# An antibody Fv against a DUF982 domain-containing protein

The target, a DUF982 domain-containing protein from Brucellaceae, or possibly one domain of it: MQRYRFDQKTIVVQAIVEMIKRGVPASEMDIYLSRMGPVDLDMLQQCMDEVYAYIAQEEEREQELYQDRAVA

The starting Fv: VH: EVQLVQSGAEVKKPGASVKVSCKASGYTSPLYEDHWVRQAPGQGLEWIGGILLFGDIPYYRRKFQGRVTMTADTSTSTVYMELSSLRSEDTAVYYCARGNFRIRGSPSYSDYWGQGTLVTVSS VL: DVQVTQSPSSLSASVGDRVTITCRSSQSILDDVFRPQVSWYLHKPGKAPQLLIYDGSNLYSGVPDRFSGSGSGTDFTLTISSLQPEDFATYYCLQSLMDDYTFGQGTKVEIK

Computed backbone of the complex, before any changes:
Amino acid sequence: MQRYRFDQKTIVVQAIVEMIKRGVPASEMDIYLSRMGPVDLDMLQQCMDEVYAYIAQEEEREQELYQDRAVA
Amino acid sequence: EVQLVQSGAEVKKPGASVKVSCKASGYTSPLYEDHWVRQAPGQGLEWIGGILLFGDIPYYRRKFQGRVTMTADTSTSTVYMELSSLRSEDTAVYYCARGNFRIRGSPSYSDYWGQGTLVTVSS
Amino acid sequence: DVQVTQSPSSLSASVGDRVTITCRSSQSILDDVFRPQVSWYLHKPGKAPQLLIYDGSNLYSGVPDRFSGSGSGTDFTLTISSLQPEDFATYYCLQSLMDDYTFGQGTKVEIK
């Protein structure tokens, strides 16, 4: 059985992205991560905030690009 | 839609380093990973490592840990792989590839590959 | 490190044949979310690899539906239901979980 320690930003961000790939809702990420090993919950929350803020910013940029192409 | 263009072929001596670039053009999802894969003559594909562009988070196959460095320059949409302490068995074609992650309402993956870069290590 | 074994290493087949390639992993299954994902690639000399199947069984856009993927846990299968002339190539599975990405050794499909 492999185990992970989620006390480094790089590993935590990687796990969040993995869970996004698999369709895990943000509200359940701490549960799934804890099955794999010890979790720094403050770091998890900080990383989640950063990842989801980045996604939201990029989705807004994509919407603007689509609107520009439809007008042209 | 995405094109990955790699730097040109390299000839190196044992003990040297090589840095291969991979420049992306065209539209890509904001959440993606770039990977480096090689094929030595007569061998199969070998994954070297990757980099998650959000946060510039590299990760390397254990065999290459300590000899490989992957970096990204988002301002030029370019990813780099540097392999040091070259040996003759590092002679291979090196590919960059991009895997996009599924985002709400988006395709699950796009698979884009560079044209390959031949690195020859000889005495 | 994870070991990934493809079977067979090579095969000879005719156009129209059904081809089955297997991919097995030494990796332990942690749970139903954090389990290895498998993708399948086709590789021809002088060309970059091409994605066929991702996440075990999903057909990549533009790939013919004669290709299918199945399996779970540590055992996965690529099936070509009716081999075509353009399908003679080497096939690779890639198993991935987090930072652990491992190609199988490849299966060369040759014309009989």

The site is largely helical. In the starting design, the heavy chain lies along target Thr10, Val13 and Val17, forms a salt bridge with target Lys21, and reaches a second stretch between target Val51 and Glu62. The light chain covers the target's N-terminus and the surface around its Glu18, Arg22, Tyr32 and Met36.

All structures and binding effects described here, however plausible, are computed and have not been measured. Each round edits the parent, meaning the best design so far. Numbering runs sequentially along each chain and follows no antibody convention.

## Round 1: heavy-chain L52K/Y59L

Both edits fall in CDR-H2, where heavy-chain Leu52 grazes target Val13 and Val17, and heavy-chain Tyr59 grazes target Gln14. With L52K/Y59L in place, the target is predicted to be engaged far worse than by the parent, which stays. The variant cannot be placed reliably, so its contacts are unknown. A charge beside two valines may be costly, but the edits cannot be judged separately.

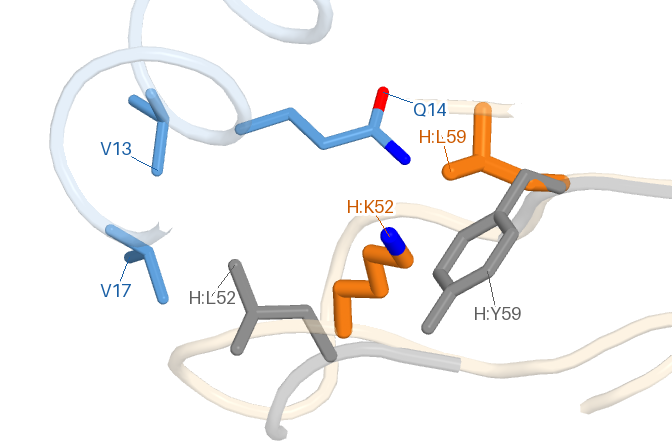
Heavy-chain L52K/Y59L laid onto the parent's pose near target Val13, Gln14 and Val17, with old side chains gray, new ones orange and target residues blue. The close-ups each come from a single predicted structure, whose polar contacts are dashed; the text goes by what most predictions agree on, which may be fewer bonds.

## Round 2: light-chain Q37I

Light-chain Gln37, in CDR-L1, rests against target Arg22. The Q37I substitution enhances predicted affinity and is carried forward. Isoleucine keeps the contact, although light-chain Phe34 leaves target Glu18. Arginine has a nonpolar stem beneath its charged tip, and a branched hydrocarbon may suit that stem better than an amide does.

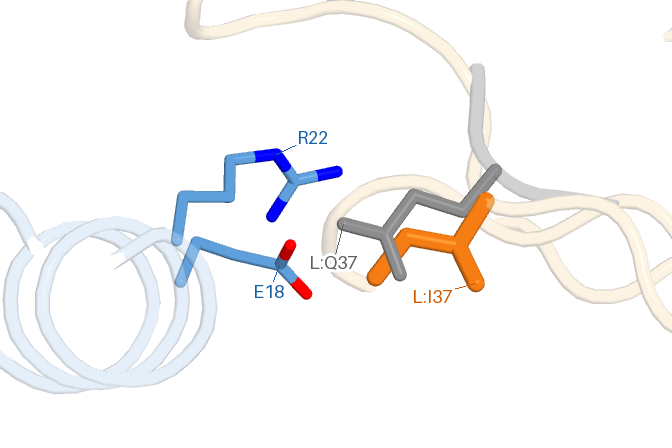
Light-chain Q37I with target Glu18 and Arg22.

## Round 3: light-chain S96H/D99F

In CDR-L3, light-chain Ser96 and Asp99 only brush target Arg22 and Gln14, respectively. Following S96H/D99F, the target is expected to be bound better than by the parent, and both edits are kept.

The histidine hydrogen-bonds to target Glu18, lies against Lys21 and makes a backbone hydrogen bond with Arg22. The phenylalanine covers target Tyr4, Ile11, Gln14, Ala15 and Glu18, with a backbone hydrogen bond to the last. Filling this space and removing a negative charge near a glutamate could both contribute.

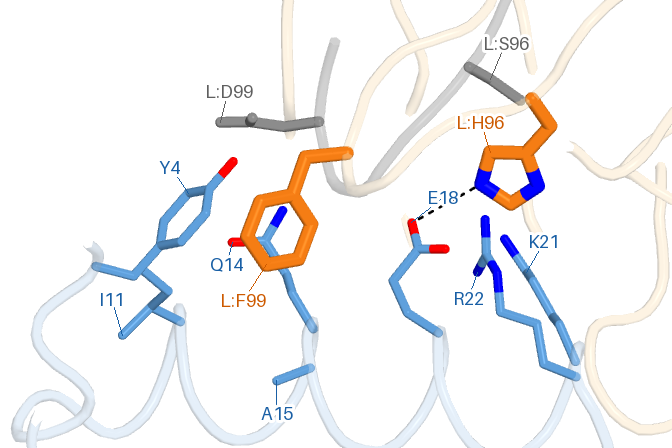
Light-chain S96H/D99F with target residues including Tyr4, Ile11, Glu18, Lys21 and Arg22.

## Round 4: heavy-chain R104E

Heavy-chain Arg104, in CDR-H3, lies against target Gly23. If R104E is introduced, the computed verdict for binding is impairment, and the edit is dropped. The glutamate finds no lasting partner, and heavy-chain Tyr27 no longer nestles against target Glu58. Either the shorter reach or the reversed charge could be responsible, the target being acidic overall.

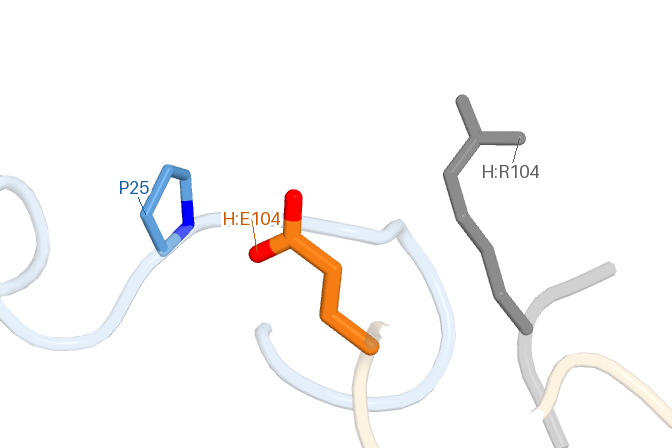
Heavy-chain R104E near target Pro25, with the parent laid onto the new pose.

## Round 5: heavy-chain Y27F/Y59I

Heavy-chain Tyr27, in CDR-H1, lies against target Glu58 and Arg61 and hydrogen-bonds to both, while heavy-chain Tyr59 skims target Gln14 and Lys21. By prediction, Y27F/Y59I leaves the Fv binding less tightly, so the parent stands.

The pose shifts, and the isoleucine meets target Gln14, but the phenylalanine holds no steady contact. Loss of the hydroxyl from heavy-chain Tyr27 is a plausible cause, although the pair does not isolate it.

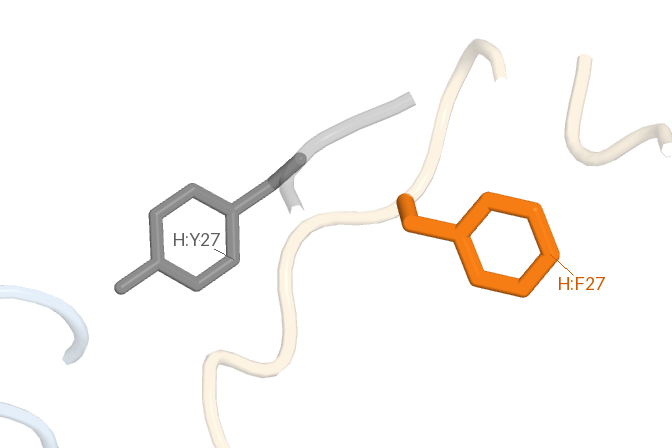
Heavy-chain Y27F, with the parent laid onto the new pose and no target residue near enough to draw.

## Round 6: heavy-chain P58L/light-chain H96Y

Heavy-chain Pro58, in CDR-H2, scarcely reaches target Gln14, whereas light-chain His96 engages target Glu18, Lys21 and Arg22. The predicted affinity of the P58L/H96Y variant, set against the parent, comes out far behind, and neither edit is kept.

The leucine only grazes target Thr10, and the tyrosine target Glu18. The Fv moves, breaking the hydrogen bonds of heavy-chain Tyr27. Tyrosine may be too large for the histidine's niche, though losing the proline could also reshape CDR-H2.

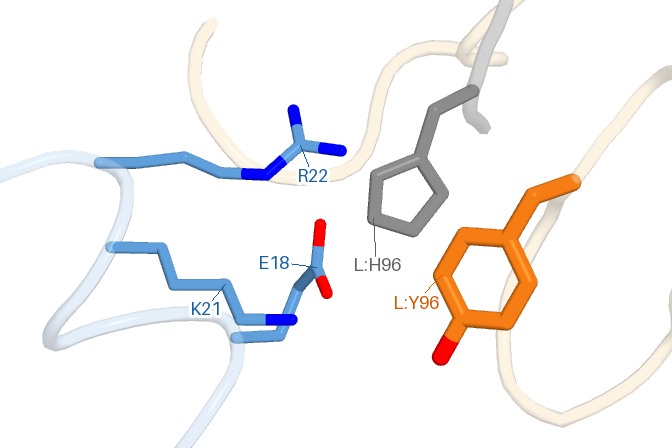
Light-chain H96Y with target Glu18, Lys21 and Arg22.

## Round 7: light-chain L59R

Light-chain Leu59, in CDR-L2, has no regular contact with the target. With L59R in place, the target is predicted to be engaged about as well as by the parent, which is retained. The arginine finds no partner either, presumably because this position lies outside the interface.

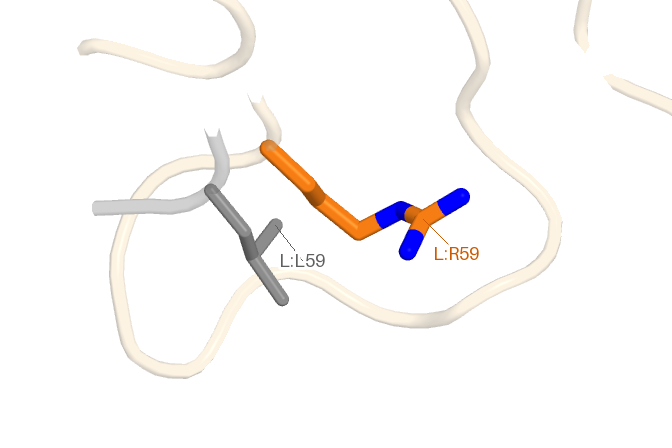
Light-chain L59R, with no target residue near enough to draw.

## Round 8: heavy-chain Y27T/E33Q

In CDR-H1, heavy-chain Tyr27 hydrogen-bonds to target Glu58 and Arg61, and heavy-chain Glu33 forms the salt bridge with target Lys21. The Y27T/E33Q pair reduces modelled affinity and is set aside.

In an altered pose, the threonine just reaches target Glu62, and the glutamine offers target Lys21 a hydrogen bond in place of the salt bridge. Two polar anchors are disturbed at once, and either could explain the decline.

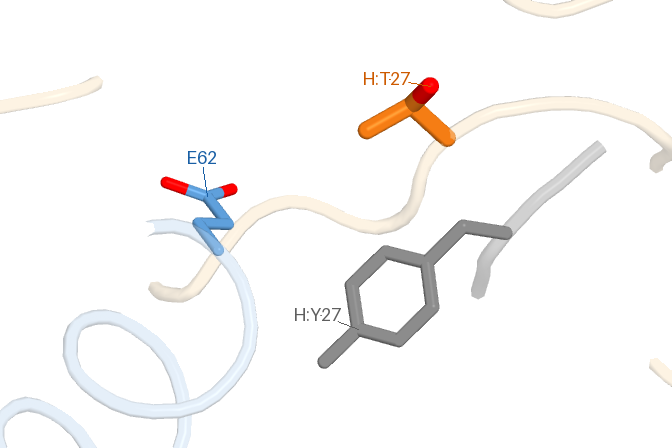
Heavy-chain Y27T near target Glu62, with the parent laid onto the new pose.

## Round 9: light-chain F99N

Light-chain Phe99 spans target Tyr4, Ile11, Gln14, Ala15 and Glu18. Following F99N, the target is expected to be bound worse than by the parent, so phenylalanine stays. Asparagine preserves the backbone hydrogen bond with target Glu18 but gives up the packing. Because this edit comes alone, it suggests that the surface buried by the ring has value of its own.

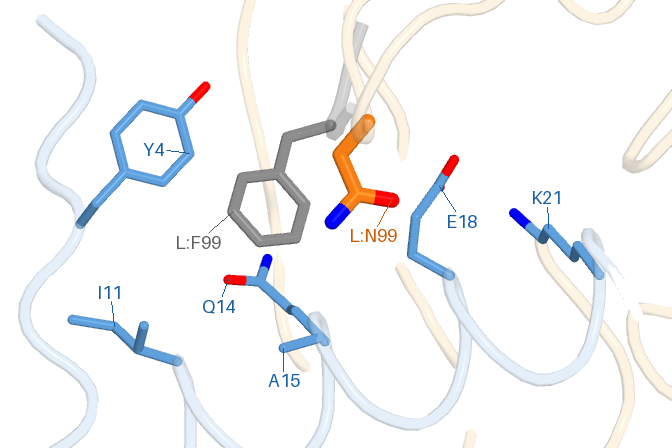
Light-chain F99N with target Tyr4, Ile11, Gln14, Ala15, Glu18 and Lys21.

## Round 10: heavy-chain I103R/light-chain M98F

In this parent, heavy-chain Ile103 of CDR-H3 has no stable contact, and light-chain Met98 of CDR-L3 touches target Phe6 and Met36. If I103R/M98F is introduced, the computed verdict for binding is improvement, and the variant becomes the parent.

Light-chain Phe98 now covers target Tyr4, Ile11, Gln14, Ala15 and Glu18. Light-chain Phe99 cedes much of that patch and gains target Val17, while light-chain Leu97 adds a backbone hydrogen bond with target Arg22. Adjacent rings may cover the helix more fully. The new arginine makes no steady contact, but could help through long-range attraction.

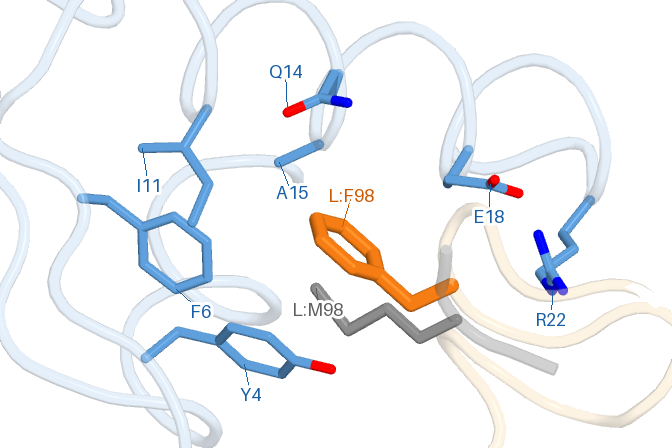
Light-chain M98F with target residues including Tyr4, Phe6, Ile11, Ala15 and Glu18.

## Round 11: heavy-chain E33D/light-chain R35V

Heavy-chain Glu33 pairs with target Lys21, and light-chain Arg35, in CDR-L1, lies along target Arg22 with a backbone hydrogen bond. E33D/R35V is predicted to leave the Fv binding less tightly, and is discarded.

The salt bridge and that hydrogen bond both survive. However, the valine does not pack against target Arg22, light-chain Leu97 loses its bond to the same residue, and light-chain Phe98 leaves target Gln14. The shorter side chains may hold their polar partners at the expense of the surrounding fit.

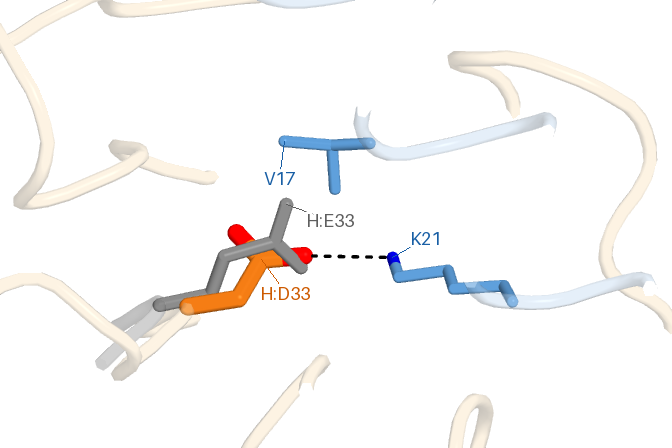
Heavy-chain E33D with target Val17 and Lys21.

## Round 12: heavy-chain P30L/light-chain D32P

Heavy-chain Pro30, in CDR-H1, sits against target Tyr54, while light-chain Asp32, in CDR-L1, has no persistent partner. The predicted affinity of the P30L/D32P variant comes out ahead of the parent's, and both edits go forward.

The leucine packs against target Tyr54 and adds a backbone hydrogen bond to it, and heavy-chain Ser29 gains a hydrogen bond to target Glu58. Freed from proline, CDR-H1 may settle more closely on the helix. The new light-chain proline stays clear of the target but could stiffen its own loop.

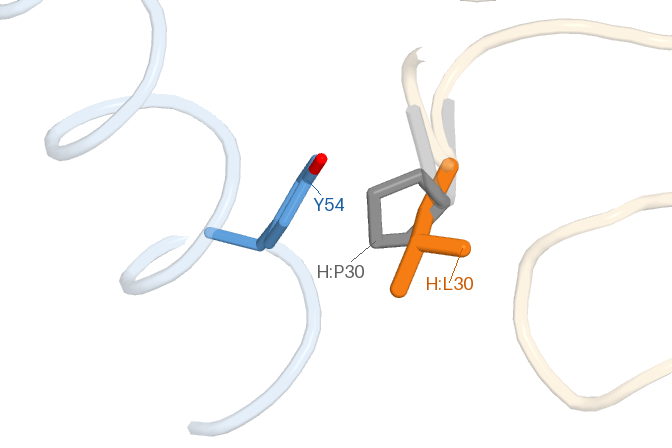
Heavy-chain P30L with target Tyr54.

## Round 13: heavy-chain Y27F/S29A

Heavy-chain Tyr27 and Ser29 both hydrogen-bond to target Glu58, and the tyrosine also touches target Arg61. With Y27F/S29A in place, the target is predicted to be engaged far worse than by the parent, which remains.

The phenylalanine loses contact, the alanine merely skims target Glu58 and Arg61, and heavy-chain Leu30 stops packing against target Tyr54. Each edit removes only a hydroxyl, which suggests that one or both of these groups hold the loop in place.

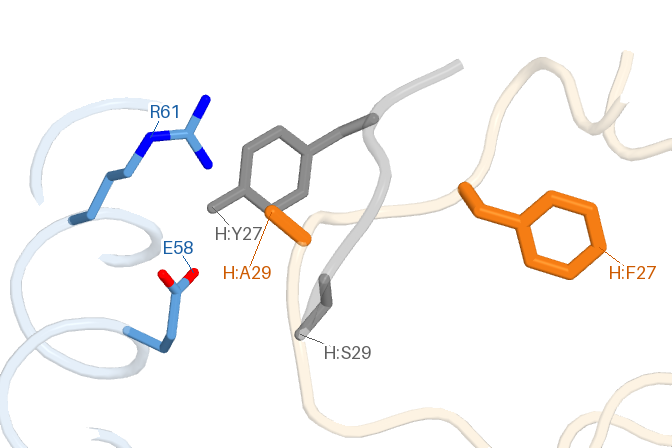
Heavy-chain Y27F/S29A near target Glu58 and Arg61, with the parent laid onto the new pose.

## Round 14: light-chain P32Y/F99N

Light-chain Pro32 makes no steady contact, whereas light-chain Phe99 covers target Gln14, Val17 and Glu18. The P32Y/F99N pair greatly reduces predicted affinity and is not kept.

The tyrosine finds no partner, and the asparagine makes only a hydrogen bond to target Gln14. The pose changes, pulling heavy-chain Tyr27 off target Glu58 and Arg61. Loss of the phenylalanine ring probably contributes, as in round 9, though P32Y may add to the cost.

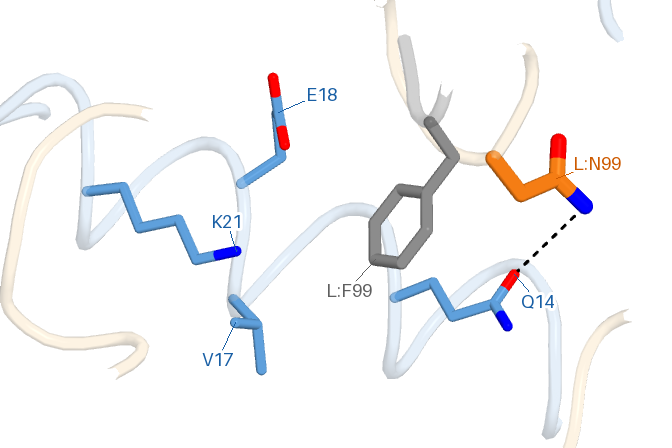
Light-chain F99N with target Gln14, Val17, Glu18 and Lys21.

## Round 15: heavy-chain F101Y

Heavy-chain Phe101, in CDR-H3, nests among target Val17, Ile20, Lys21 and Val51. Following F101Y, the target is expected to be bound far worse than by the parent, and the edit is rejected.

Tyrosine retains only target Val17 and Lys21, the Fv shifts, and heavy-chain Tyr27 again loses its partners. This largely nonpolar pocket probably lacks the room or the hydrogen-bond partner that a buried hydroxyl needs.

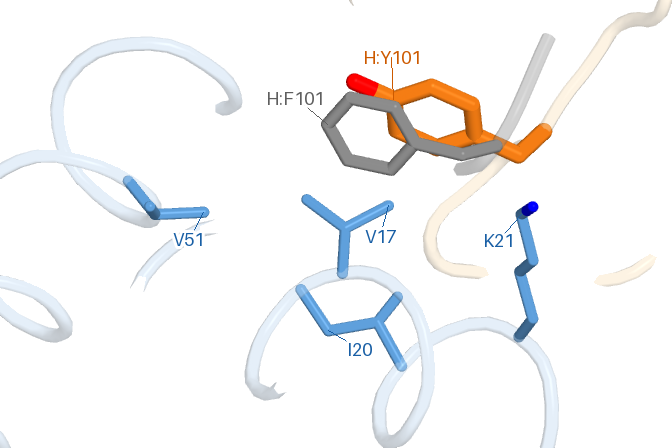
Heavy-chain F101Y with target Val17, Ile20, Lys21 and Val51.

## Round 16: heavy-chain G105Q/light-chain F34V

Heavy-chain Gly105, in CDR-H3, has no settled contact, and light-chain Phe34, in CDR-L1, touches target Glu18 and Met36. If G105Q/F34V is introduced, the computed verdict for binding is essentially no change, and the parent is kept.

The glutamine stays free, the valine retains target Met36, and light-chain Phe98 trades target Tyr4 for Arg22 and Tyr32. Such repacking may offset the missing ring.

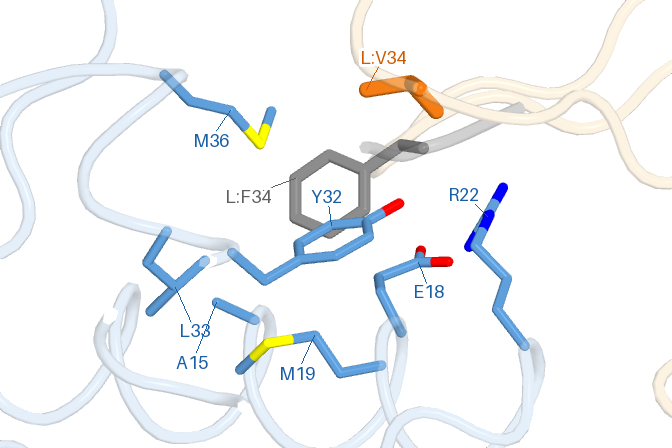
Light-chain F34V with target residues including Glu18, Met19, Arg22, Tyr32 and Met36.

## Round 17: heavy-chain I57V/Y59R

In CDR-H2, heavy-chain Ile57 lies on target Thr10, Val13 and Gln14, and heavy-chain Tyr59 brushes the last of these. By prediction, I57V/Y59R leaves the Fv binding less tightly, so the parent stands.

The valine loses target Val13, the arginine settles against target Gln14, and the pose moves, detaching heavy-chain Tyr27 from target Glu58 and Arg61. Reduced nonpolar cover may be the cause, but the arginine could also drive the shift.

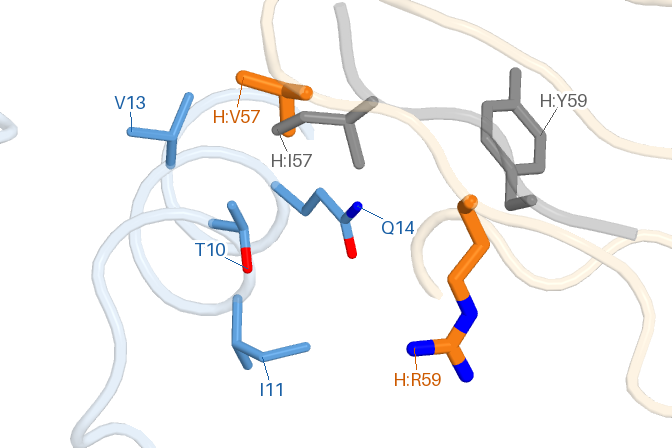
Heavy-chain I57V/Y59R with target Thr10, Ile11, Val13 and Gln14.

## The final design

The best design is the one from round 12, with heavy-chain P30L/I103R and light-chain D32P/Q37I/S96H/M98F/D99F. Its predicted binding is far better than that of the starting Fv, and its interface is modelled with confidence.

Its sequence: VH: EVQLVQSGAEVKKPGASVKVSCKASGYTSLLYEDHWVRQAPGQGLEWIGGILLFGDIPYYRRKFQGRVTMTADTSTSTVYMELSSLRSEDTAVYYCARGNFRRRGSPSYSDYWGQGTLVTVSS VL: DVQVTQSPSSLSASVGDRVTITCRSSQSILDPVFRPIVSWYLHKPGKAPQLLIYDGSNLYSGVPDRFSGSGSGTDFTLTISSLQPEDFATYYCLQHLFFDYTFGQGTKVEIK

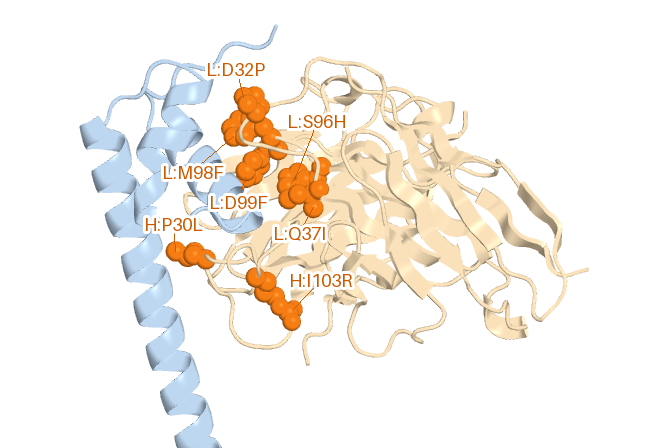
The whole final complex, with the target pale blue, the binder pale orange and side chains that differ from the start as orange spheres.

## What this target wants from a binder

Along the target helix from Thr10 to Arg22, the predictions favor broad nonpolar cover. Phenylalanines suit light-chain positions 98 and 99, isoleucine suits light-chain position 37, and heavy-chain Ile57 covers the start of the helix. Heavy-chain Phe101 fills the pocket between target Val17, Ile20 and Val51. Polar partners sit among these, with light-chain His96 serving target Glu18 and heavy-chain Glu33 serving target Lys21.

On the second stretch, the favored design places heavy-chain Leu30, Leu31 and Phe54 around target Tyr54, and offers target Glu58 hydrogen bonds from heavy-chain Tyr27 and Ser29. Heavy-chain Arg102, never edited, forms salt bridges with target Glu59 and Glu62.

Single edits argue against tyrosine at heavy-chain position 101, glutamate at heavy-chain position 104 and asparagine at light-chain position 99. Every variant replacing heavy-chain Tyr27 or Tyr59 is also predicted to bind worse, though always with a second edit present. Even the choice between phenylalanine and tyrosine appears to depend on the surroundings: the predictions favor a hydroxyl where it can reach a charged partner, and a bare ring in the nonpolar pocket.